Mutating an antibody Fv against a Methylophaga CheW-like protein

The target is a CheW-like domain-containing protein from Methylophaga: MSEQLHREQWLCFQVENEMYAHPAHQVREILSYIKPVPVPGSLACIEGVLNIRGEIVTIASCRHLLGMTRYAASEHIIIVETVVGLFGISVDEVDKIKLLNKEEMELTQASSDYSPVKATINDQQQLLILTDFDRCVKELENYE

The starting Fv, with each chain numbered sequentially, is: VH: QVQLQESGPGLVKPSQTLSLTCSFSGFSMIRDAAMIGWIRQPSGKGLEWLAYISWLDLINYNPSLKSRLTISKDTSKNQVSLKITSVTAADTAVYFCARKRDGAFDYWGQGTLVTVSS VL: DIQMTQSTSSLSASVGDRVTITCRASQRIGNGVAWYQQKPGKAVKLLIYYIDDLQSGVPSRFSGSGSGTDYTLTISSLQQEDFATYFCQQSVNGLLTFGQGTKLEIK

The predicted pose of the binder on its target:
């Protein structure tokens, strides 16, 4: 019972052969990749916008948010709920949902709320890099 | 033209804090989503990565040194700083800053020598 | 921590030779492998990233290869300006480790 209270669902995804995870409760849906409509003058990490059931949703590249510039095709877009509304994050490939124990997480020493990487966890001898796009997307709007 | 330049104290006494500054031009951390890292090289020895920071404050430190390292940025000045506390003779090295992309450092400064000596 | 070992610290060769420099990781790693060239008094240069991607402005005689734990840098026809020290580097989960370096000297 106590162990179940500390476990949360995380959506696992891959970027450049490394495994990442995002809190599943923030994920609204997962789309097959559709090339977003470019927005002139936007930051390099902004791929563009998509119309998702009447809402215009900004799509950012997870690769660029993590400092990766080599092109590779994205297979999925993760639509996440953030403090600024819905936001899309393109990733190489979505994997599965895992239950992770937050007490086993090793927090990063990053001091900023804006960092897209918050912690790491070993799950069955696989290292997962835990992300939180909520705060970093708010920072993206400050530079647009 | 991408350029990076290190500045530091040259000589630091043991137990003091070493402060280094990287000034860069020809790119923007914000506009280009760039990261800056620090690497050092003791005389006649190999390269040792110390830390890097992104424009979104994604920070990583070398685990063996992380208790002594602090990296920070000032994007309005195009500068990244590194502090190393409680220095010893083992911290004597040439210190480089470099731009990080795709898991590698694609442009480096010329380096600045720091000597730790009483 | 992942260690990168360059077992050869010094290598002698002549202009025109094909030279191979090797690097071994202490465990299997992904594609975050880079190679650097260092000459005294000069800025360090990136040659190769992601195992085999050539950095812009680097001559095509440089190439990288490898998988698992074993990685190589190859210079297909050695030029006078290629005498330098070469370092490999890995990147796994945002952490970086360099090999010890291999000094390439004129024979």
């Amino acid at each position: 019972m106590s162990e179940q209270l500390h476990r949360e669902q995380w959506l696992c995804f891959q970027v450049e052969n490394e495994m990442y995870a995002h809190p599943a409760h923030q994920v609204r849906e997962i789309l097959s990749y559709i090339k977003p409509v470019p927005v002139p003058g936007s930051l390099a990490c902004i791929e563009g916008v998509l119309n998702i059931r009447g809402e215009i949703v900004t799509i950012a590249s997870c690769r660029h948010l993590l400092g990766m510039t080599r092109y590779a095709a994205s297979e999925h877009i993760i639509i996440v709920e953030t403090v600024v509304g819905l936001f899309g994050i393109s990733v190489d490939e979505v994997d599965k949902i895992k239950l992770l124990n937050k007490e086993e997480m090793e927090l990063t020493q990053a001091s900023s709320d804006y960092s897209p990487v918050k912690a790491t966890i070993n799950d069955q001898q696989q290292l997962l890099i835990l992300t939180d796009f909520d705060r970093c997307v708010k920072e993206l709007e400050n530079y647009e | 033209q991408v350029q990076l330049q290190e500045s530091g104290p040259g000589l630091v006494k043991p137990s003091q804090t070493l402060s280094l500054t990287c000034s860069f031009s020809g790119f923007s951390m914000i506009r280009d989503a760039a990261m800056i890292g620090w690497i050092r090289q003791p005389s006649g020895k190999g390269l040792e990565w110390l830390a890097y920071i992104s424009w979104l404050d994604l920070i990583n430190y070398n685990p063996s040194l992380k208790s002594r390292l602090t990296i920070s940025k000032d994007t309005s000045k195009n500068q990244v700083s590194l502090k190393i506390t409680s220095v010893t003779a083992a911290d004597t090295a040439v210190y480089f800053c470099a731009r990080k992309r795709d898991g590698a450092f694609d442009y480096w400064g010329q380096g600045t020598l720091v000597t730790v000596s009483s | 921590d992942i260690q990168m070992t360059q077992s050869t610290s010094s290598l002698s060769a002549s202009v025109g030779d094909r030279v191979t420099i090797t690097c071994r990781a202490s465990q299997r790693i992904g594609n975050g492998v880079a190679w650097y060239q260092q000459k005294p008094g000069k800025a360090v240069k990136l040659l190769i990233y992601y195992i085999d991607d050539l950095q812009s402005g680097v001559p095509s005689r440089f190439s990288g290869s490898g998988s698992g734990t074993d990685y190589t840098l190859t210079i297909s026809s050695l030029q006078q300006e290629d005498f330098a020290t070469y370092f490999c580097q890995q990147s796994v989960n945002g952490l970086l480790t360099f090999g010890q370096g291999t000094k390439l000297e004129i024979k």

All structures and effects on binding described here are computed estimates, untested by experiment.

The first variant, heavy W55G in CDR-H2, is a predicted improvement. The tryptophan lies against target C45, L140 and Y143, whereas glycine makes no lasting contact. In exchange, heavy I30 reaches target L43 and heavy A33 meets target H64, suggesting that removing the bulky ring lets CDR-H1 settle against the target. This variant becomes the working design.

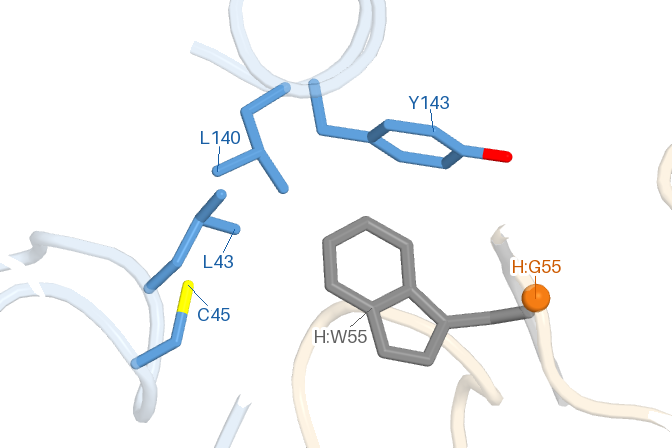
Heavy W55G beside target L43, C45, L140 and Y143, with the old side chain gray, the new one orange and target residues blue. The close-ups each come from a single predicted structure, whose polar contacts are dashed; a bond that most other predictions lack is treated as absent in the text.

Heavy R31K + D102S renders the Fv far less potent in predicted binding. In the working design, heavy R31 touches target L43, while heavy D102 in CDR-H3 nestles along target M68, T69 and R70, hydrogen bonding to T69 and the backbone of G67, T69 and R70. The variant cannot be placed reliably on the target. Serine probably cannot reproduce the carboxylate's network, although the lysine may share the blame.

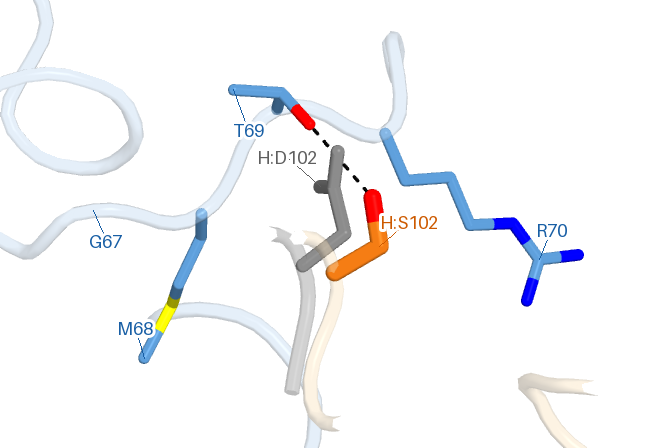
Heavy D102S with target G67, M68, T69 and R70.

Predicted binding after heavy I59L + D102A is much weaker, and no dependable bound structure emerges. Heavy I59 only grazes target Q109 and S111, so it has little to lose. The likelier cause is the alanine, whose methyl group cannot accept the hydrogen bonds that aspartate does, but the two mutations are not tested apart.

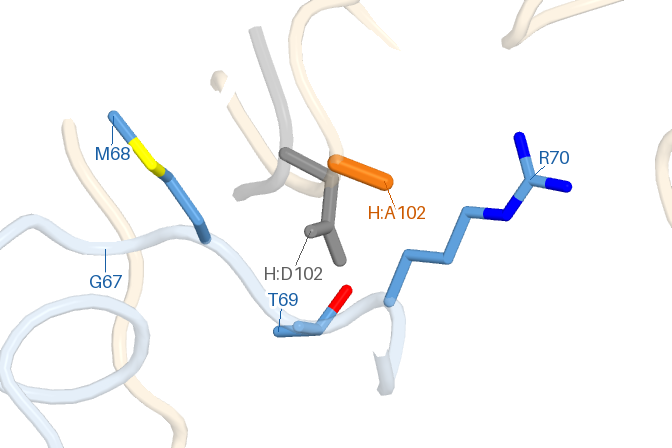
Heavy D102A beside the target stretch from G67 to R70.

Heavy D102I + light Y50L seems to diminish modeled affinity sharply. Isoleucine puts a branched hydrocarbon where aspartate meets polar backbone groups, and leucine removes the ring resting on target E16 and R70. Either change could undermine the contacts around target R70, though the variant's placement is too uncertain to tell.

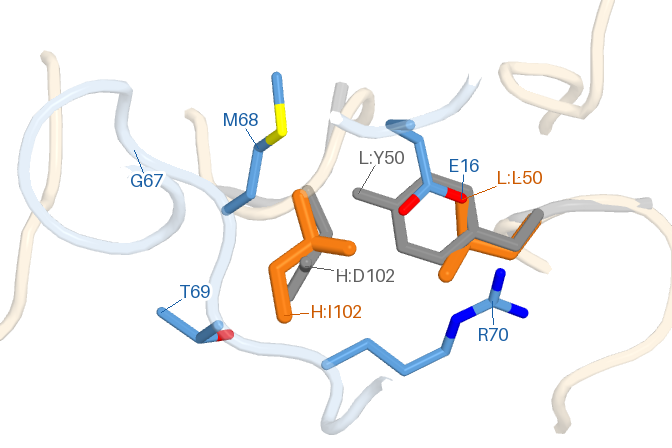
Heavy D102I + light Y50L laid onto the working design's pose, with target E16 and G67 through R70.

Relative to the working design, heavy D57Y greatly weakens the predicted association. This CDR-H2 aspartate hydrogen bonds to target S111 and S112, and with tyrosine there is no trustworthy binding mode to inspect. A short carboxylate is a natural partner for serines, and a large ring plausibly fits this polar loop poorly.

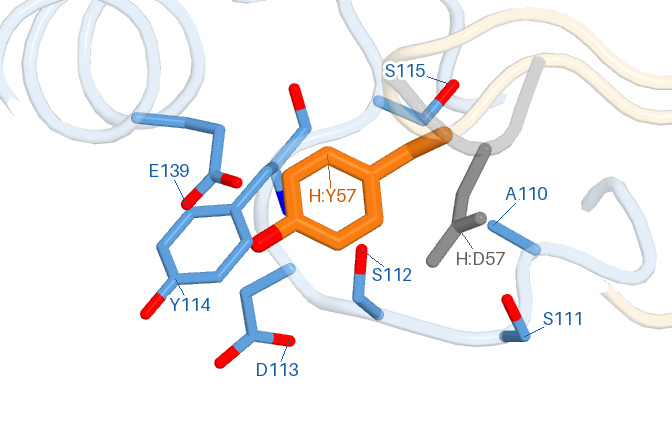
Heavy D57Y laid onto the working design's pose, near target A110 through S115 and E139.

Heavy I30L + I59E is expected to be a far poorer binder than the working design. Heavy I30 sits against target L43 and Y143, while heavy I59 lies at the fringe of the interface. Leucine changes the branching at a hydrophobic contact and glutamate adds a charge, but without a reliable model of the complex, the cause stays open.

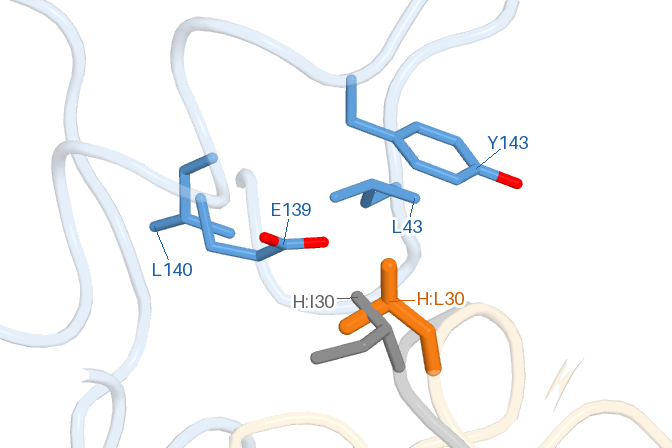
Heavy I30L with target L43, E139, L140 and Y143.

For heavy K100Q + G103R, the prediction is a large improvement. Neither original residue has a lasting target contact, nor does the new glutamine, but heavy R103 forms salt bridges with target E16 and E18. Light Y50 also takes over from light N31 in hydrogen bonding to target E16. A long, positive side chain reaching an acidic patch is the likeliest explanation, though a contribution from heavy K100Q cannot be excluded. Both mutations join the working design.

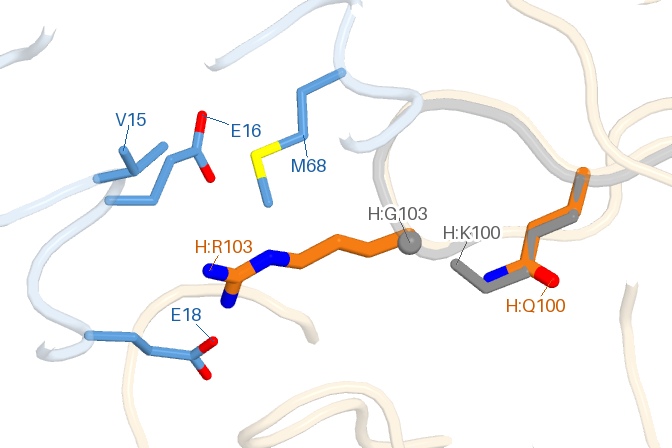
Heavy K100Q + G103R with target V15, E16, E18 and M68.

Heavy R31G + L56Y makes the Fv a much less potent binder in the model. Heavy R31 leans on target L43 and shares a backbone hydrogen bond with target A44, which glycine merely brushes. At heavy position 56, tyrosine keeps target L140 but trades E139 for L65. Heavy I30 also loses target L43, heavy L58 loses target L66, and the hydrogen bond to target E16 reverts from light Y50 to light N31. Hydrophobic packing appears to loosen across both mutated loops, and the pair is dropped.

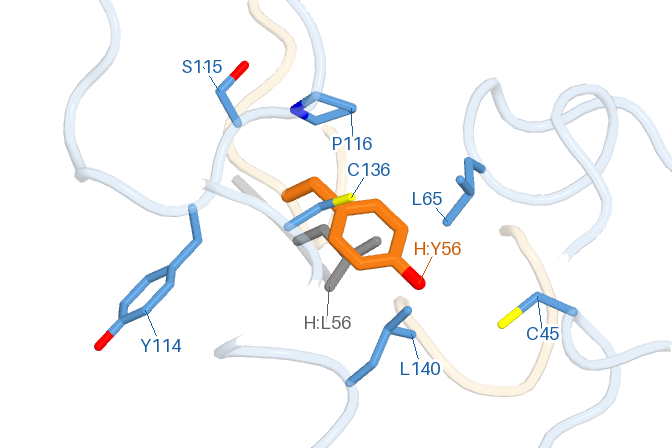
Heavy L56Y among target C45, L65, P116, C136 and L140.

After heavy A33Q + light V92N, computed binding is weaker. Glutamine keeps alanine's contact with target H64 and adds target C45, while light position 92 only skims target E18 before and after. These contacts do not explain the decline, but they show that touching more of the target need not help.

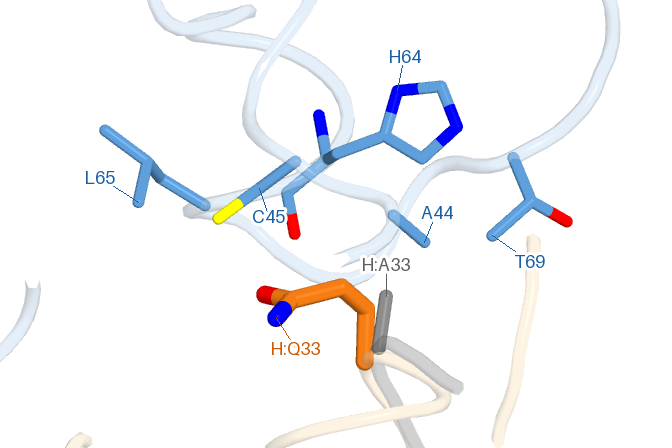
Heavy A33Q with target A44, C45, H64, L65 and T69.

Heavy L58N appears to cut predicted affinity severely. Leucine fits against target L66, P116 and V117, all nonpolar, whereas asparagine makes only glancing contact with them and with target S112 and S115. Farther off, target E16 loses its salt bridge to heavy R103 and hydrogen bonds to light N31 in place of light Y50. The amide is close to leucine in size, so its polarity is probably what suits this patch so badly.

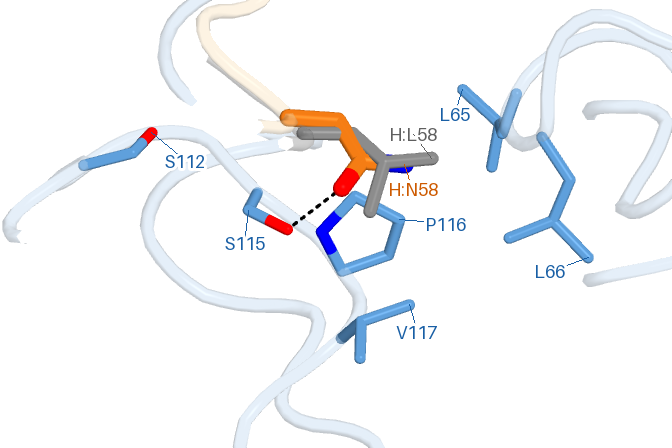
Heavy L58N with target L65, L66, S112, S115, P116 and V117.

Compared with the working design, heavy D57N weakens the modeled association. Aspartate touches and hydrogen bonds to target S112, while asparagine scarcely reaches target S115. Light N31 again replaces light Y50 as the hydrogen bond partner of target E16. Since the mutation nearly preserves shape, the serine loop seems to prefer the carboxylate itself, which also fits the tyrosine result.

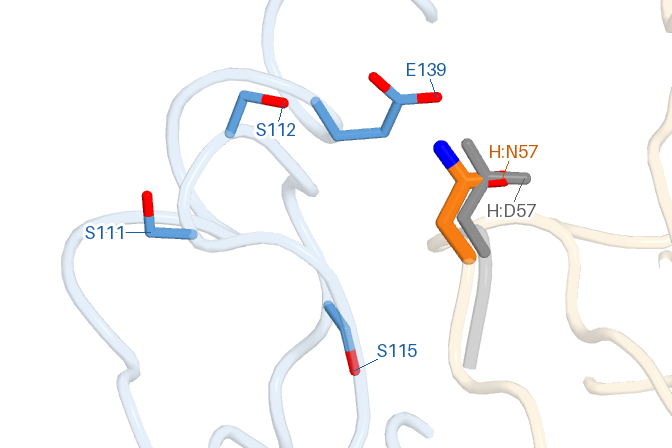
Heavy D57N with target S111, S112, S115 and E139.

Heavy L56F + D57N is likely, by prediction, a poorer binder than the working design. Phenylalanine retains target L140, gives up E139 and picks up C45 and L65. Asparagine loses target S112 but has a backbone hydrogen bond with target S115. Heavy D57N alone gives a broadly similar decline, so it may account for this one, and the ring's new contacts do not rescue it.

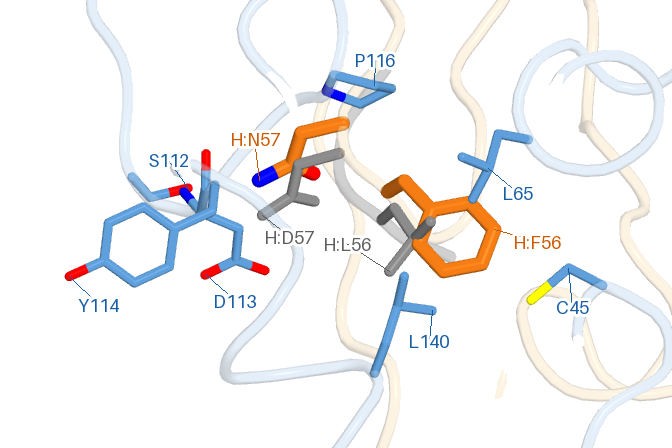
Heavy L56F + D57N with target C45, L65, S112, P116 and L140.

Heavy A34V + light I29V comes out as a predicted improvement. These positions, in CDR-H1 and CDR-L1, have no persistent target contact before or after, so the contacts offer no explanation. The small changes in hydrophobic bulk might adjust how the loops are supported within the Fv. Neither mutation can be credited alone, and both enter the working design.

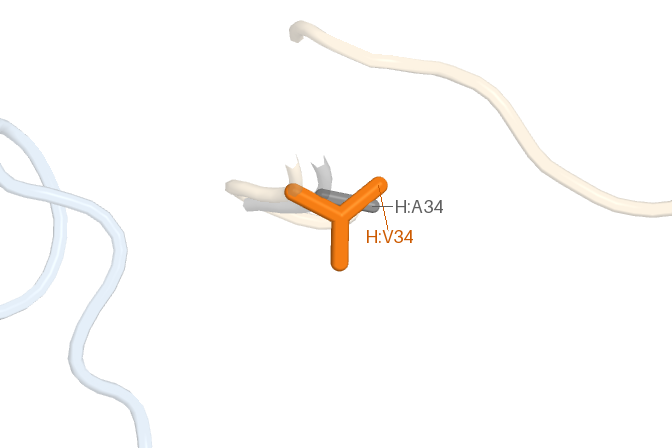
Heavy A34V, with no target residue close enough to be drawn.

Heavy L58F leaves the Fv far less potent in computed binding. Leucine rests on target L66, P116 and V117, but the phenylalanine variant finds no convincing position on the target. Taken with the asparagine result, this suggests that the patch needs a nonpolar side chain of suitable size and shape, and that a rigid ring is too bulky.

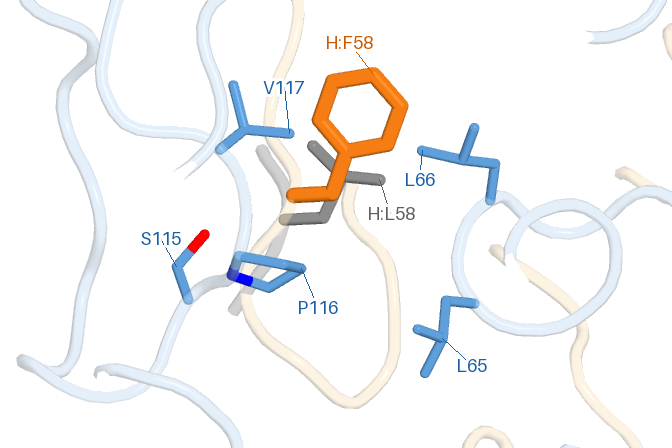
Heavy L58F with target L65, L66, S115, P116 and V117.

Binding after heavy R101K + D102S is predicted to be much weaker. Heavy position 101 makes only slight contact as either arginine or lysine. Serine keeps a hydrogen bond to target T69 but loses the rest of aspartate's network along target G67 to R70. Heavy Y61 also parts from target Q109, and heavy R103 loses its hydrogen bond to the backbone of target E16. The missing aspartate is again the leading suspect, and the working design stays unchanged.

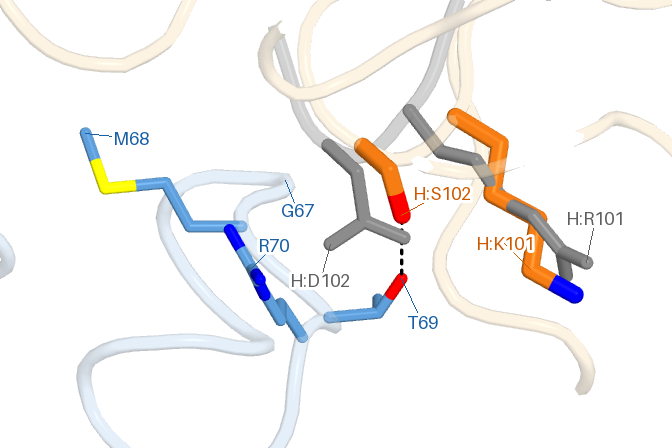
Heavy R101K + D102S with target G67, M68, T69 and R70.

The best design overall carries heavy A34V + W55G + K100Q + G103R together with light I29V. It is predicted to bind far better than the starting Fv, and its interface is modeled with confidence.

Its sequence is: VH: QVQLQESGPGLVKPSQTLSLTCSFSGFSMIRDAVMIGWIRQPSGKGLEWLAYISGLDLINYNPSLKSRLTISKDTSKNQVSLKITSVTAADTAVYFCARQRDRAFDYWGQGTLVTVSS VL: DIQMTQSTSSLSASVGDRVTITCRASQRVGNGVAWYQQKPGKAVKLLIYYIDDLQSGVPSRFSGSGSGTDYTLTISSLQQEDFATYFCQQSVNGLLTFGQGTKLEIK

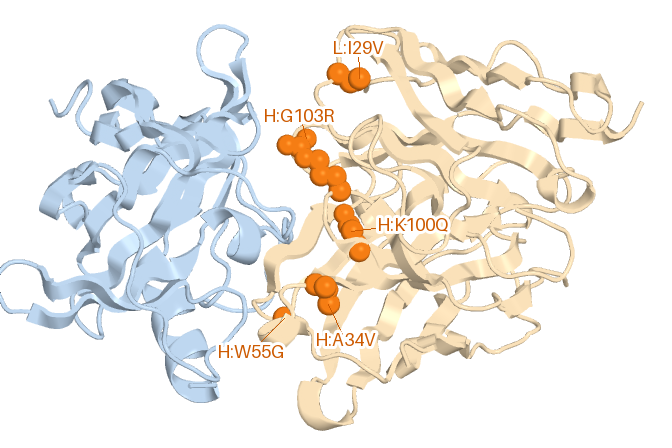
The whole final complex, with the target pale blue, the Fv pale orange and side chains that differ from the start as orange spheres.

Against this target, the predictions favor a CDR-H3 with aspartate at heavy 102, hydrogen bonding along target G67 to R70, and arginine at heavy 103, pairing with target E16 and E18. Both assignments are inferred from paired mutations. The light chain surrounds these contacts, with light Y50 on target E16 and R70, light D53 in a salt bridge with target R70, and light N93 at target E18 and L127.

In CDR-H2, they favor aspartate at heavy 57 for the target's serine loop, leucine at heavy 58 for target L66, P116 and V117, and glycine over tryptophan at heavy 55. With less certainty, they support keeping heavy I30 and R31 near target L43 and heavy L56 near target L140, along with the valines at heavy 34 and light 29. The changes to avoid are an amide or aromatic ring at heavy 57 or 58, and replacement of heavy D102, since every variant lacking that aspartate is predicted to bind far more weakly.